Target, a histidine phosphatase family protein from Alphaproteobacteria: MLLVRHGESAWNVVFGELRIDTGIADPELTATGREQAQSAAAQLAGQGVERLLASPYRRTLETASIIADTLGLDIEVEPLVRERCAFSCDQGSPPELLRRRWPSLDFTGLEPDWWGRRIESVDALQLRATEFIRRAALDPARERTAVVSHWGFILAATGRSVDNADIVRLPEAVPL

Starting nanobody, numbered sequentially along its chain: EVQLVESGGGLVQAGGSLRLSCVASGITLRNHITAWYRQPPGNERDWVATIGLVWINYADSVKGRFTVSRDNAKNTLYLQMNSLEPEDTATYYCWDFNSNIWGQGTLVTVSS

In silico complex, binder last:
Amino acid sequence: MLLVRHGESAWNVVFGELRIDTGIADPELTATGREQAQSAAAQLAGQGVERLLASPYRRTLETASIIADTLGLDIEVEPLVRERCAFSCDQGSPPELLRRRWPSLDFTGLEPDWWGRRIESVDALQLRATEFIRRAALDPARERTAVVSHWGFILAATGRSVDNADIVRLPEAVPL
Amino acid sequence: EVQLVESGGGLVQAGGSLRLSCVASGITLRNHITAWYRQPPGNERDWVATIGLVWINYADSVKGRFTVSRDNAKNTLYLQMNSLEPEDTATYYCWDFNSNIWGQGTLVTVSS
């Protein structure tokens, strides 16, 4: 199973003009971020990827949309691989907004405040990542699956700090 | 006081083995994500190996030669290093993800 960090996001683009507008959450990709997503899609091509999961943030859904278009895949929404909500910019979009933007995606079961609305502890992030690794160990599709996620989740799942659009392998669950 | 203390470094010939230890005090490593990093002379700190609750992950350069383990009863992280190469020469650090605490490091020198 491969993990992809989303492309560069646009939250800084509006920072200077809007003076940290409280209505701006869940930033979109920059032009650079879209180019990074295209490069990640090219790297995934020929690696036998047949299934694509994405975190429900706009930046991960936009990255996943570019990959899905290139590989001819559908996107499955996976809240378990969401970023650690630590700052106001880590607030997500409500499911109703996401359905309007991505009407073909299934957001069933996504809570209205699925990002948690509160600061998530490092311990809670670590347990979420461990749960995902355990689930992946039981998934027969794991070796043909790519997952679009975030810096914090990937660090907790692999022990590696990664750059935008980097691709790393999820470790196998082992008895410890 | 919270500390991670590495030990077991030293001078070894190429092809040799060393076992590093990282003893934690003031925190419990049980159920933590803990890692080894290394800093070669004049270079940046590189990731070596990480141990989580149900998984272990290795850098490609050490896979098959190094083994990370944890003894929860002794509150100690280990790194067994076999088939050492001169390129493994570095200061080795342990790191606890959950507390974001680093050890002070132990020097490993591998001679030709």

All structures and binding effects here are computed estimates that only experiments could confirm.

## Round 1: V54R

Would the nanobody's V54R variant be expected to bind less well than the starting design?

Prediction: Yes, far less well. In CDR2, V54 rests against target T130 and R134 and forms a backbone-to-backbone hydrogen bond with target V174. The variant has no reliable placement, perhaps because a long, positive side chain sits badly beside target R134. Valine stays.

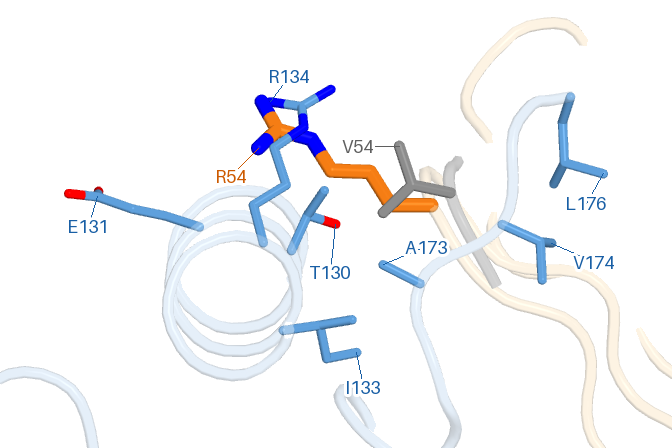
V54R laid onto the earlier pose, with the old side chain gray, the new one orange and target residues, including T130, R134 and V174, blue. These views use one predicted model apiece and draw its polar contacts as dashes; the discussion ignores those that don't recur across predictions.

## Round 2: N31Q and I56L

Are N31Q and I56L likely to reinforce the interaction?

Prediction: Yes, it is likely reinforced, and both changes carry forward. Residue 31 in CDR1 still only grazes target Q126, and residue 56 in CDR2 still lies against target L176. These similar contacts leave the gain unexplained.

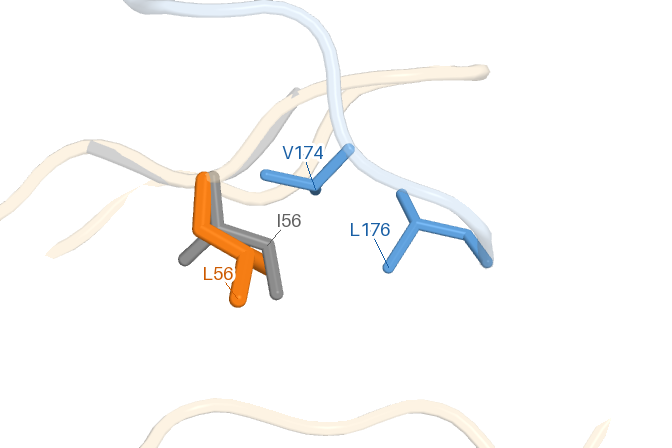
I56L beside target V174 and L176.

## Round 3: H32R and W55Y

Is the pair H32R and W55Y neutral for predicted binding?

Prediction: No, it is beneficial, and both changes are kept. In CDR1, R32 brushes target Q126, where H32 has no stable contact. In CDR2, Y55 retains tryptophan's packing against target I133, A157, T158 and P171 and adds hydrogen bonds to the backbone of target A156 and G159.

Elsewhere, binder V54 trades target R134 for I133, and binder N98 gains packing with target V122 and a hydrogen bond to Q126. Neither change can be credited alone.

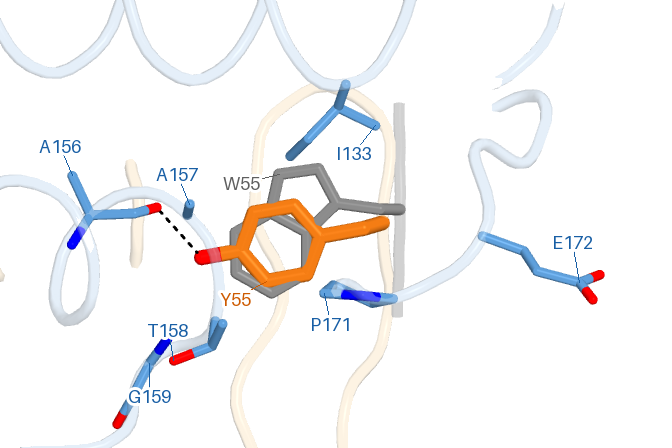
W55Y among target I133, A156, G159 and P171.

## Round 4: Y55L

Is Y55L expected to be affinity-enhancing, affinity-reducing or neutral?

Prediction: Strongly affinity-reducing. Leucine still reaches target A157, T158 and P171, but loses I133 and both hydrogen bonds. A broad aromatic ring probably fills this site better than a short, branched chain.

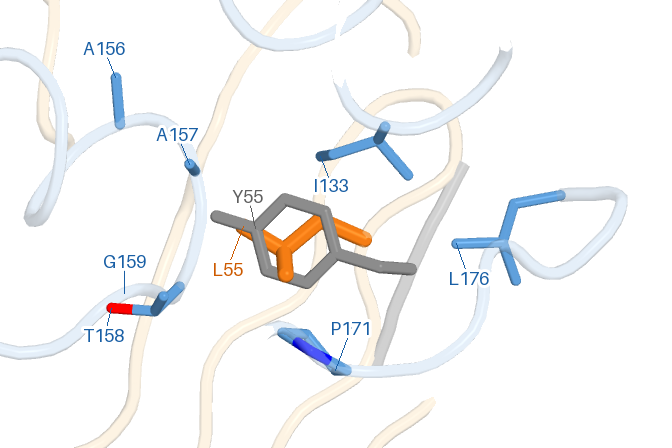
Y55L near target I133, A157, T158 and P171.

## Round 5: G52N and Y55W

Would a variant with G52N and Y55W likely bind less well than the best design so far?

Prediction: Yes, much less well, with no dependable binding position. Tryptophan at 55 is accommodated in earlier designs, so suspicion falls on G52N. That glycine hardly meets target L176, but may allow a CDR2 shape that a side chain disturbs.

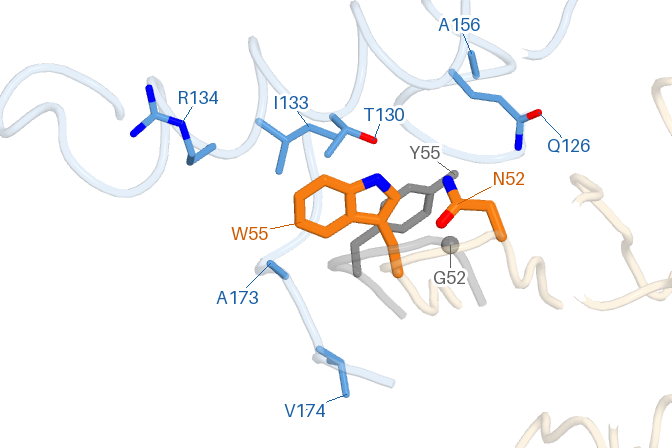
G52N and Y55W with target T130, I133 and V174.

## Round 6: N57K and F97N

Is the interaction likely to be reinforced by N57K with F97N?

Prediction: No, it is likely badly undermined, and the variant's placement is uncertain. Before the changes, N57 in CDR2 hydrogen-bonds to the backbone of target T158, and F97 in CDR3 covers target V122, L155 and A156. Polar asparagine may suit that hydrophobic patch poorly, though the lysine could also be responsible.

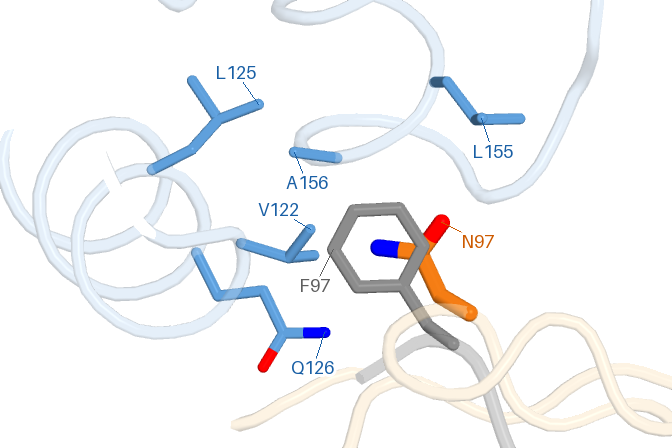
F97N with target V122, L155 and A156.

## Round 7: R32N and V54R

Are R32N and V54R together neutral as far as modelled binding goes?

Prediction: No, they are highly detrimental, and no trustworthy complex emerges. Binder R32 only skims target Q126, whereas V54 nestles against target T130 and I133. V54R is the likelier cause, given its effect alone in round 1.

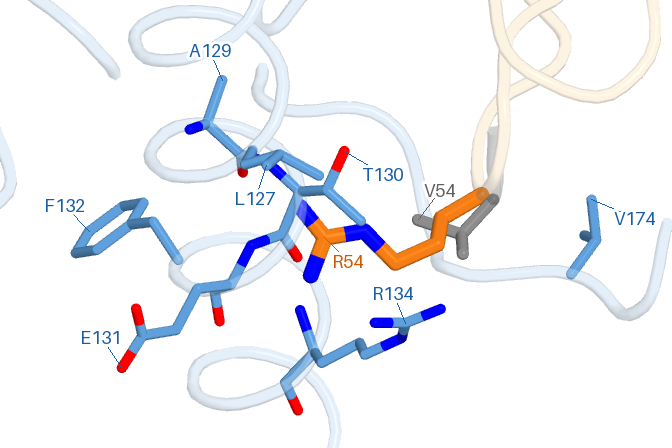
V54R overlaid on the earlier pose, near target T130, R134 and V174.

## Round 8: Q31G and L56R

Would Q31G with L56R be predicted to enhance affinity, reduce it or leave it alone?

Prediction: They reduce it sharply, leaving the binding mode unresolved. Beforehand, binder Q31 has a backbone hydrogen bond to target Q126, and L56 leans on target L176. A charge against that leucine may be costly, or glycine may loosen CDR1.

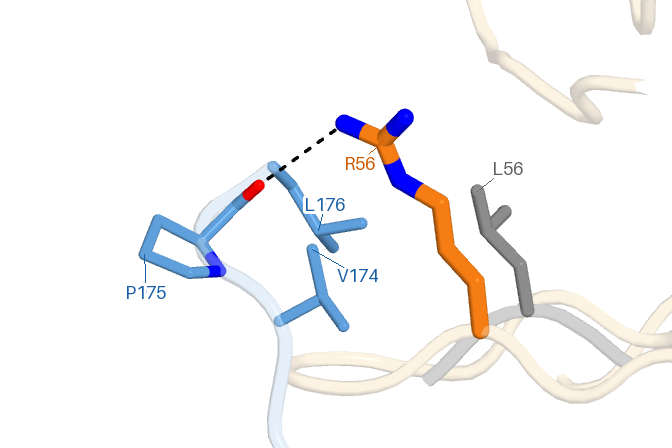
L56R with target V174, P175 and L176.

## Round 9: Y55K

Should we expect Y55K to bind less well than the best design so far?

Prediction: Yes, far less well, and the variant cannot be placed reliably. Flexible, charged lysine is presumably a poor substitute for a flat ring against target I133 and P171.

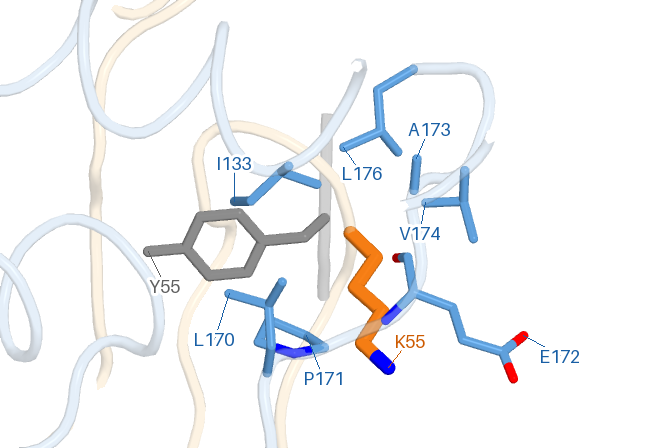
Y55K superimposed on the earlier pose, near target I133, P171 and E172.

## Round 10: Q31K and F97L

Are Q31K and F97L likely to strengthen the interaction?

Prediction: No, it is likely left about as is, and neither is adopted. Binder L97 keeps target L155 and A156 while exchanging V122 for Q126, suggesting that a smaller hydrophobic residue can serve. Binder residues 31 and 98 lose their hydrogen bonds to target Q126 at no evident net cost.

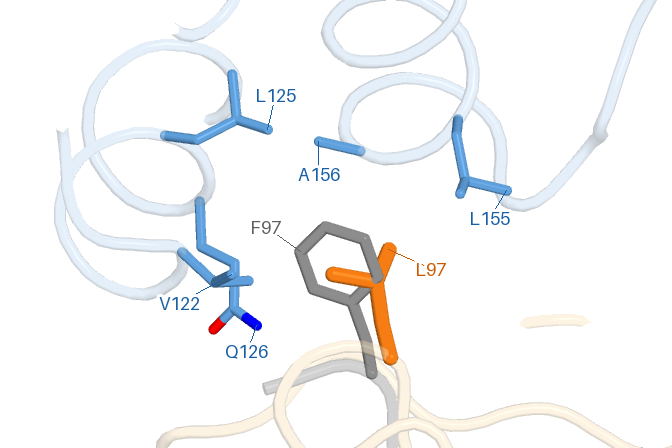
F97L among target V122, Q126, L155 and A156.

## Round 11: V54K and L56M

Is V54K with L56M neutral for computed binding?

Prediction: No, it is very detrimental, and the nanobody finds no convincing position. The replaced V54 contacts target T130 and I133, and L56 contacts target L176. Lysine at 54 may share arginine's difficulty near target R134, although methionine's part is not isolated.

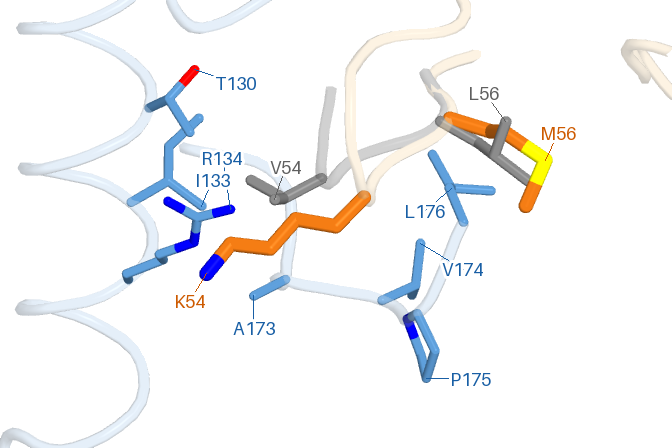
V54K and L56M laid onto the earlier pose, near target T130, R134 and L176.

## Round 12: V54L and N98L

Does V54L with N98L class as enhancing, reducing or neutral for predicted affinity?

Prediction: Neutral, so neither is kept. Binder L54 preserves the backbone bond to target V174 and packing with T130, touching R134 and A173 instead of I133. In CDR3, L98 replaces hydrogen bonds to target D123 and Q126 with packing. Both positions appear to accept leucine, at least together.

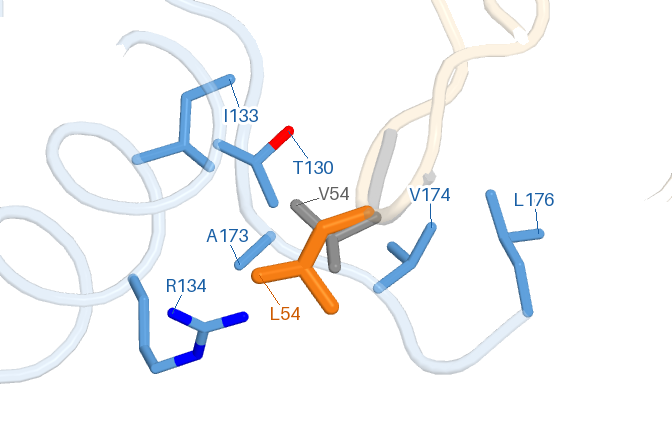
V54L beside target T130, R134, A173 and V174.

## Round 13: Y55W and L56A

Would Y55W with L56A be expected to bind less well than the best design so far?

Prediction: Yes, by a wide margin. Binder W55 retains the ring's packing but lacks tyrosine's two hydrogen bonds. A56 gives up target L176 and only grazes target P171, E172 and V174, so alanine may be too short. Both changes could contribute.

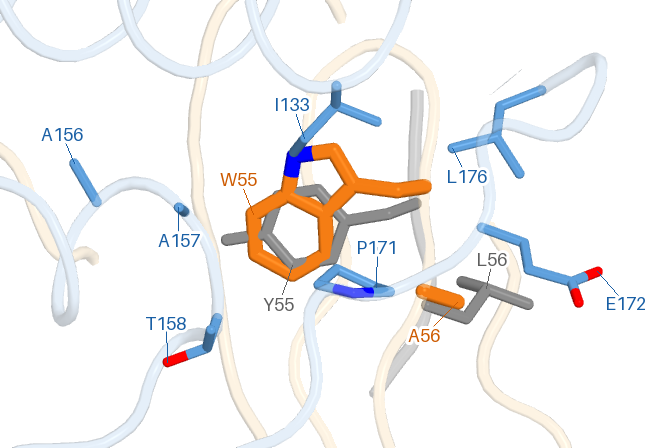
Y55W and L56A with target I133, P171 and L176.

## Round 14: I33L and L53G

Is binding likely to be reinforced by I33L and L53G?

Prediction: No, it likely stays about level, and neither carries forward. In CDR1, L33 keeps target A156 but loses Q126, while G53 in CDR2 gives up packing with target Q126 and T130. Those contacts may be dispensable, or a new hydrogen bond from binder T50 to the backbone of target T158 may compensate.

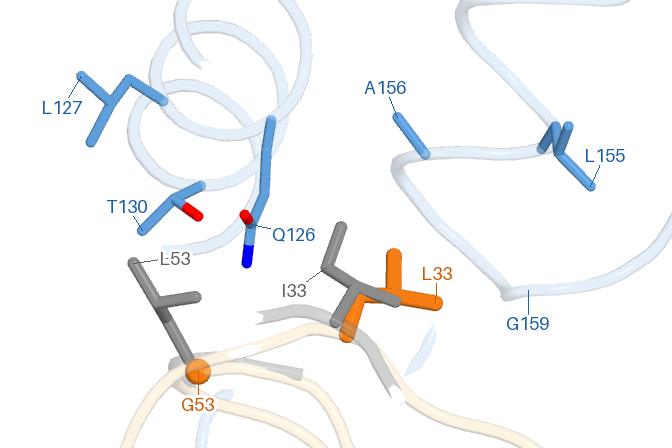
I33L and L53G near target Q126, T130 and A156.

## Round 15: I33N

Is I33N a neutral change as far as predicted binding goes?

Prediction: No, it is beneficial and joins the best design so far. Isoleucine simply rests against target Q126 and A156. Asparagine keeps the Q126 packing and hydrogen-bonds to both Q126 and the A156 backbone. Its amide plausibly satisfies polar groups that a hydrocarbon cannot, outweighing binder N98's lost contact with target V122.

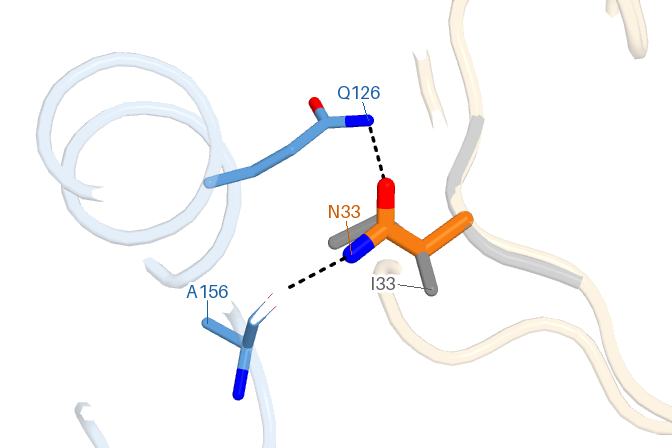
I33N beside target Q126 and A156.

## Round 16: Y55L and N57G

Is Y55L with N57G expected to be affinity-enhancing, affinity-reducing or neutral?

Prediction: Greatly affinity-reducing. Binder L55 holds only target I133 and P171, and G57 loses the hydrogen bond to target T158. New bonds from binder Y37 and T50 to the target backbone apparently cannot compensate. Y55L is damaging alone, so the cost of N57G is unclear.

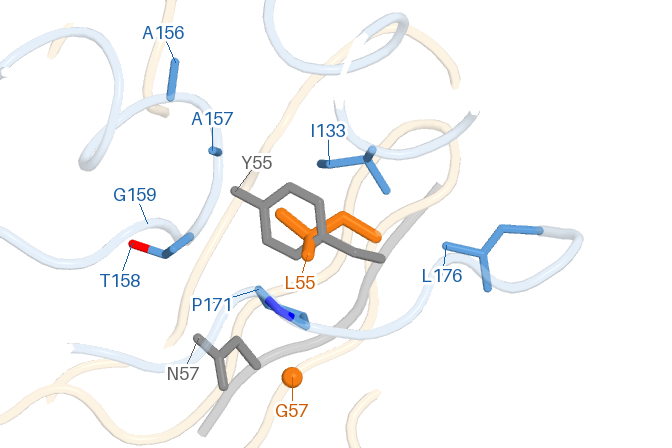
Y55L and N57G with target I133, T158 and P171.

## Round 17: L53I

Would L53I likely bind less well than the best design so far?

Prediction: No, about as well, and leucine stays. The two similar side chains both lie against target Q126 and T130. Binder Q31 and N33 lose their hydrogen bonds to Q126, hinting that these are not essential, while binder V54 regains target R134.

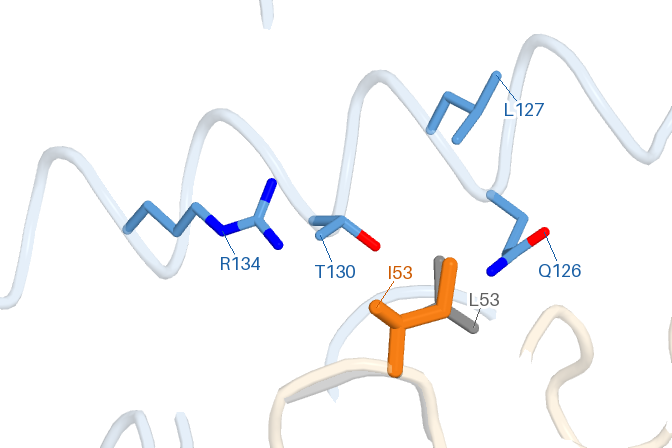
L53I beside target Q126 and T130.

## Round 18: Y55F

Is Y55F likely to reinforce the interaction?

Prediction: No, it is likely left much as is, and tyrosine stays. Phenylalanine lacks the hydroxyl and both hydrogen bonds, yet keeps target I133, A157, T158 and P171. This suggests that the ring's fit matters more than those bonds.

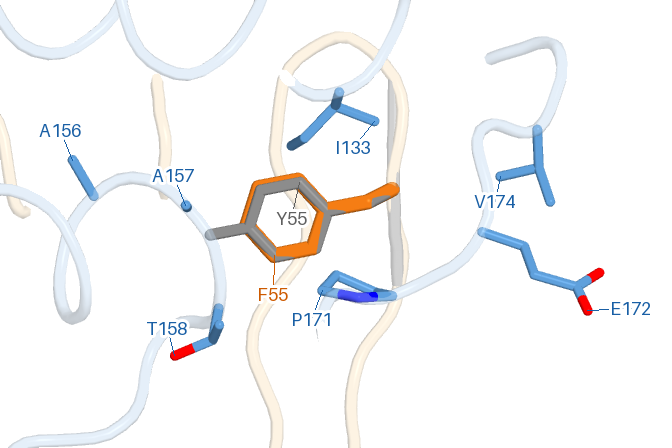
Y55F among target I133, A157, T158 and P171.

## What the predictions favor

The best design overall carries N31Q, H32R, I33N, W55Y and I56L, and is predicted to bind far better than the start, with a confidently modelled interface.

Its sequence is: EVQLVESGGGLVQAGGSLRLSCVASGITLRQRNTAWYRQPPGNERDWVATIGLVYLNYADSVKGRFTVSRDNAKNTLYLQMNSLEPEDTATYYCWDFNSNIWGQGTLVTVSS

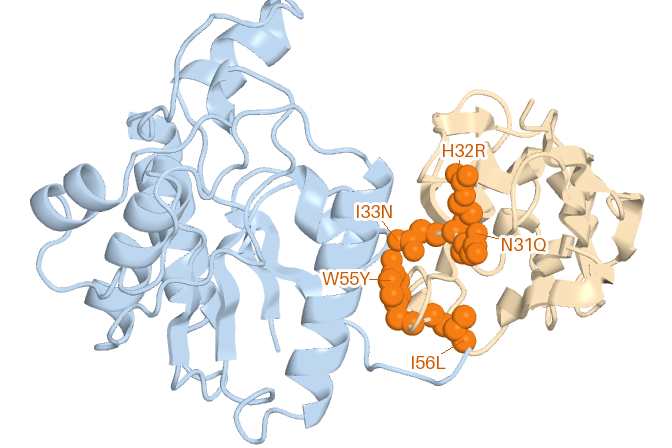
The final complex, with the target pale blue, the nanobody pale orange and side chains that differ from the start as orange spheres.

The predictions favor an interface centred on CDR2. Binder position 55 prefers tyrosine or phenylalanine against target I133, A157, T158 and P171. Position 54 suits valine or leucine, with its backbone bonded to target V174, and position 56 suits leucine against target L176. Binder N57 adds a hydrogen bond to the backbone of target T158, while position 53 appears tolerant.

Beyond CDR2, they favor asparagine at binder position 33, facing target Q126 and A156, and a hydrophobic residue at 97 against target L155 and A156. Framework W47 lies against target G159 and R160.

They argue most clearly against arginine at binder position 54 and leucine or lysine at 55. The changes G52N, V54K, L56R, L56A, N57K and F97N also look risky, although each appears only alongside another change.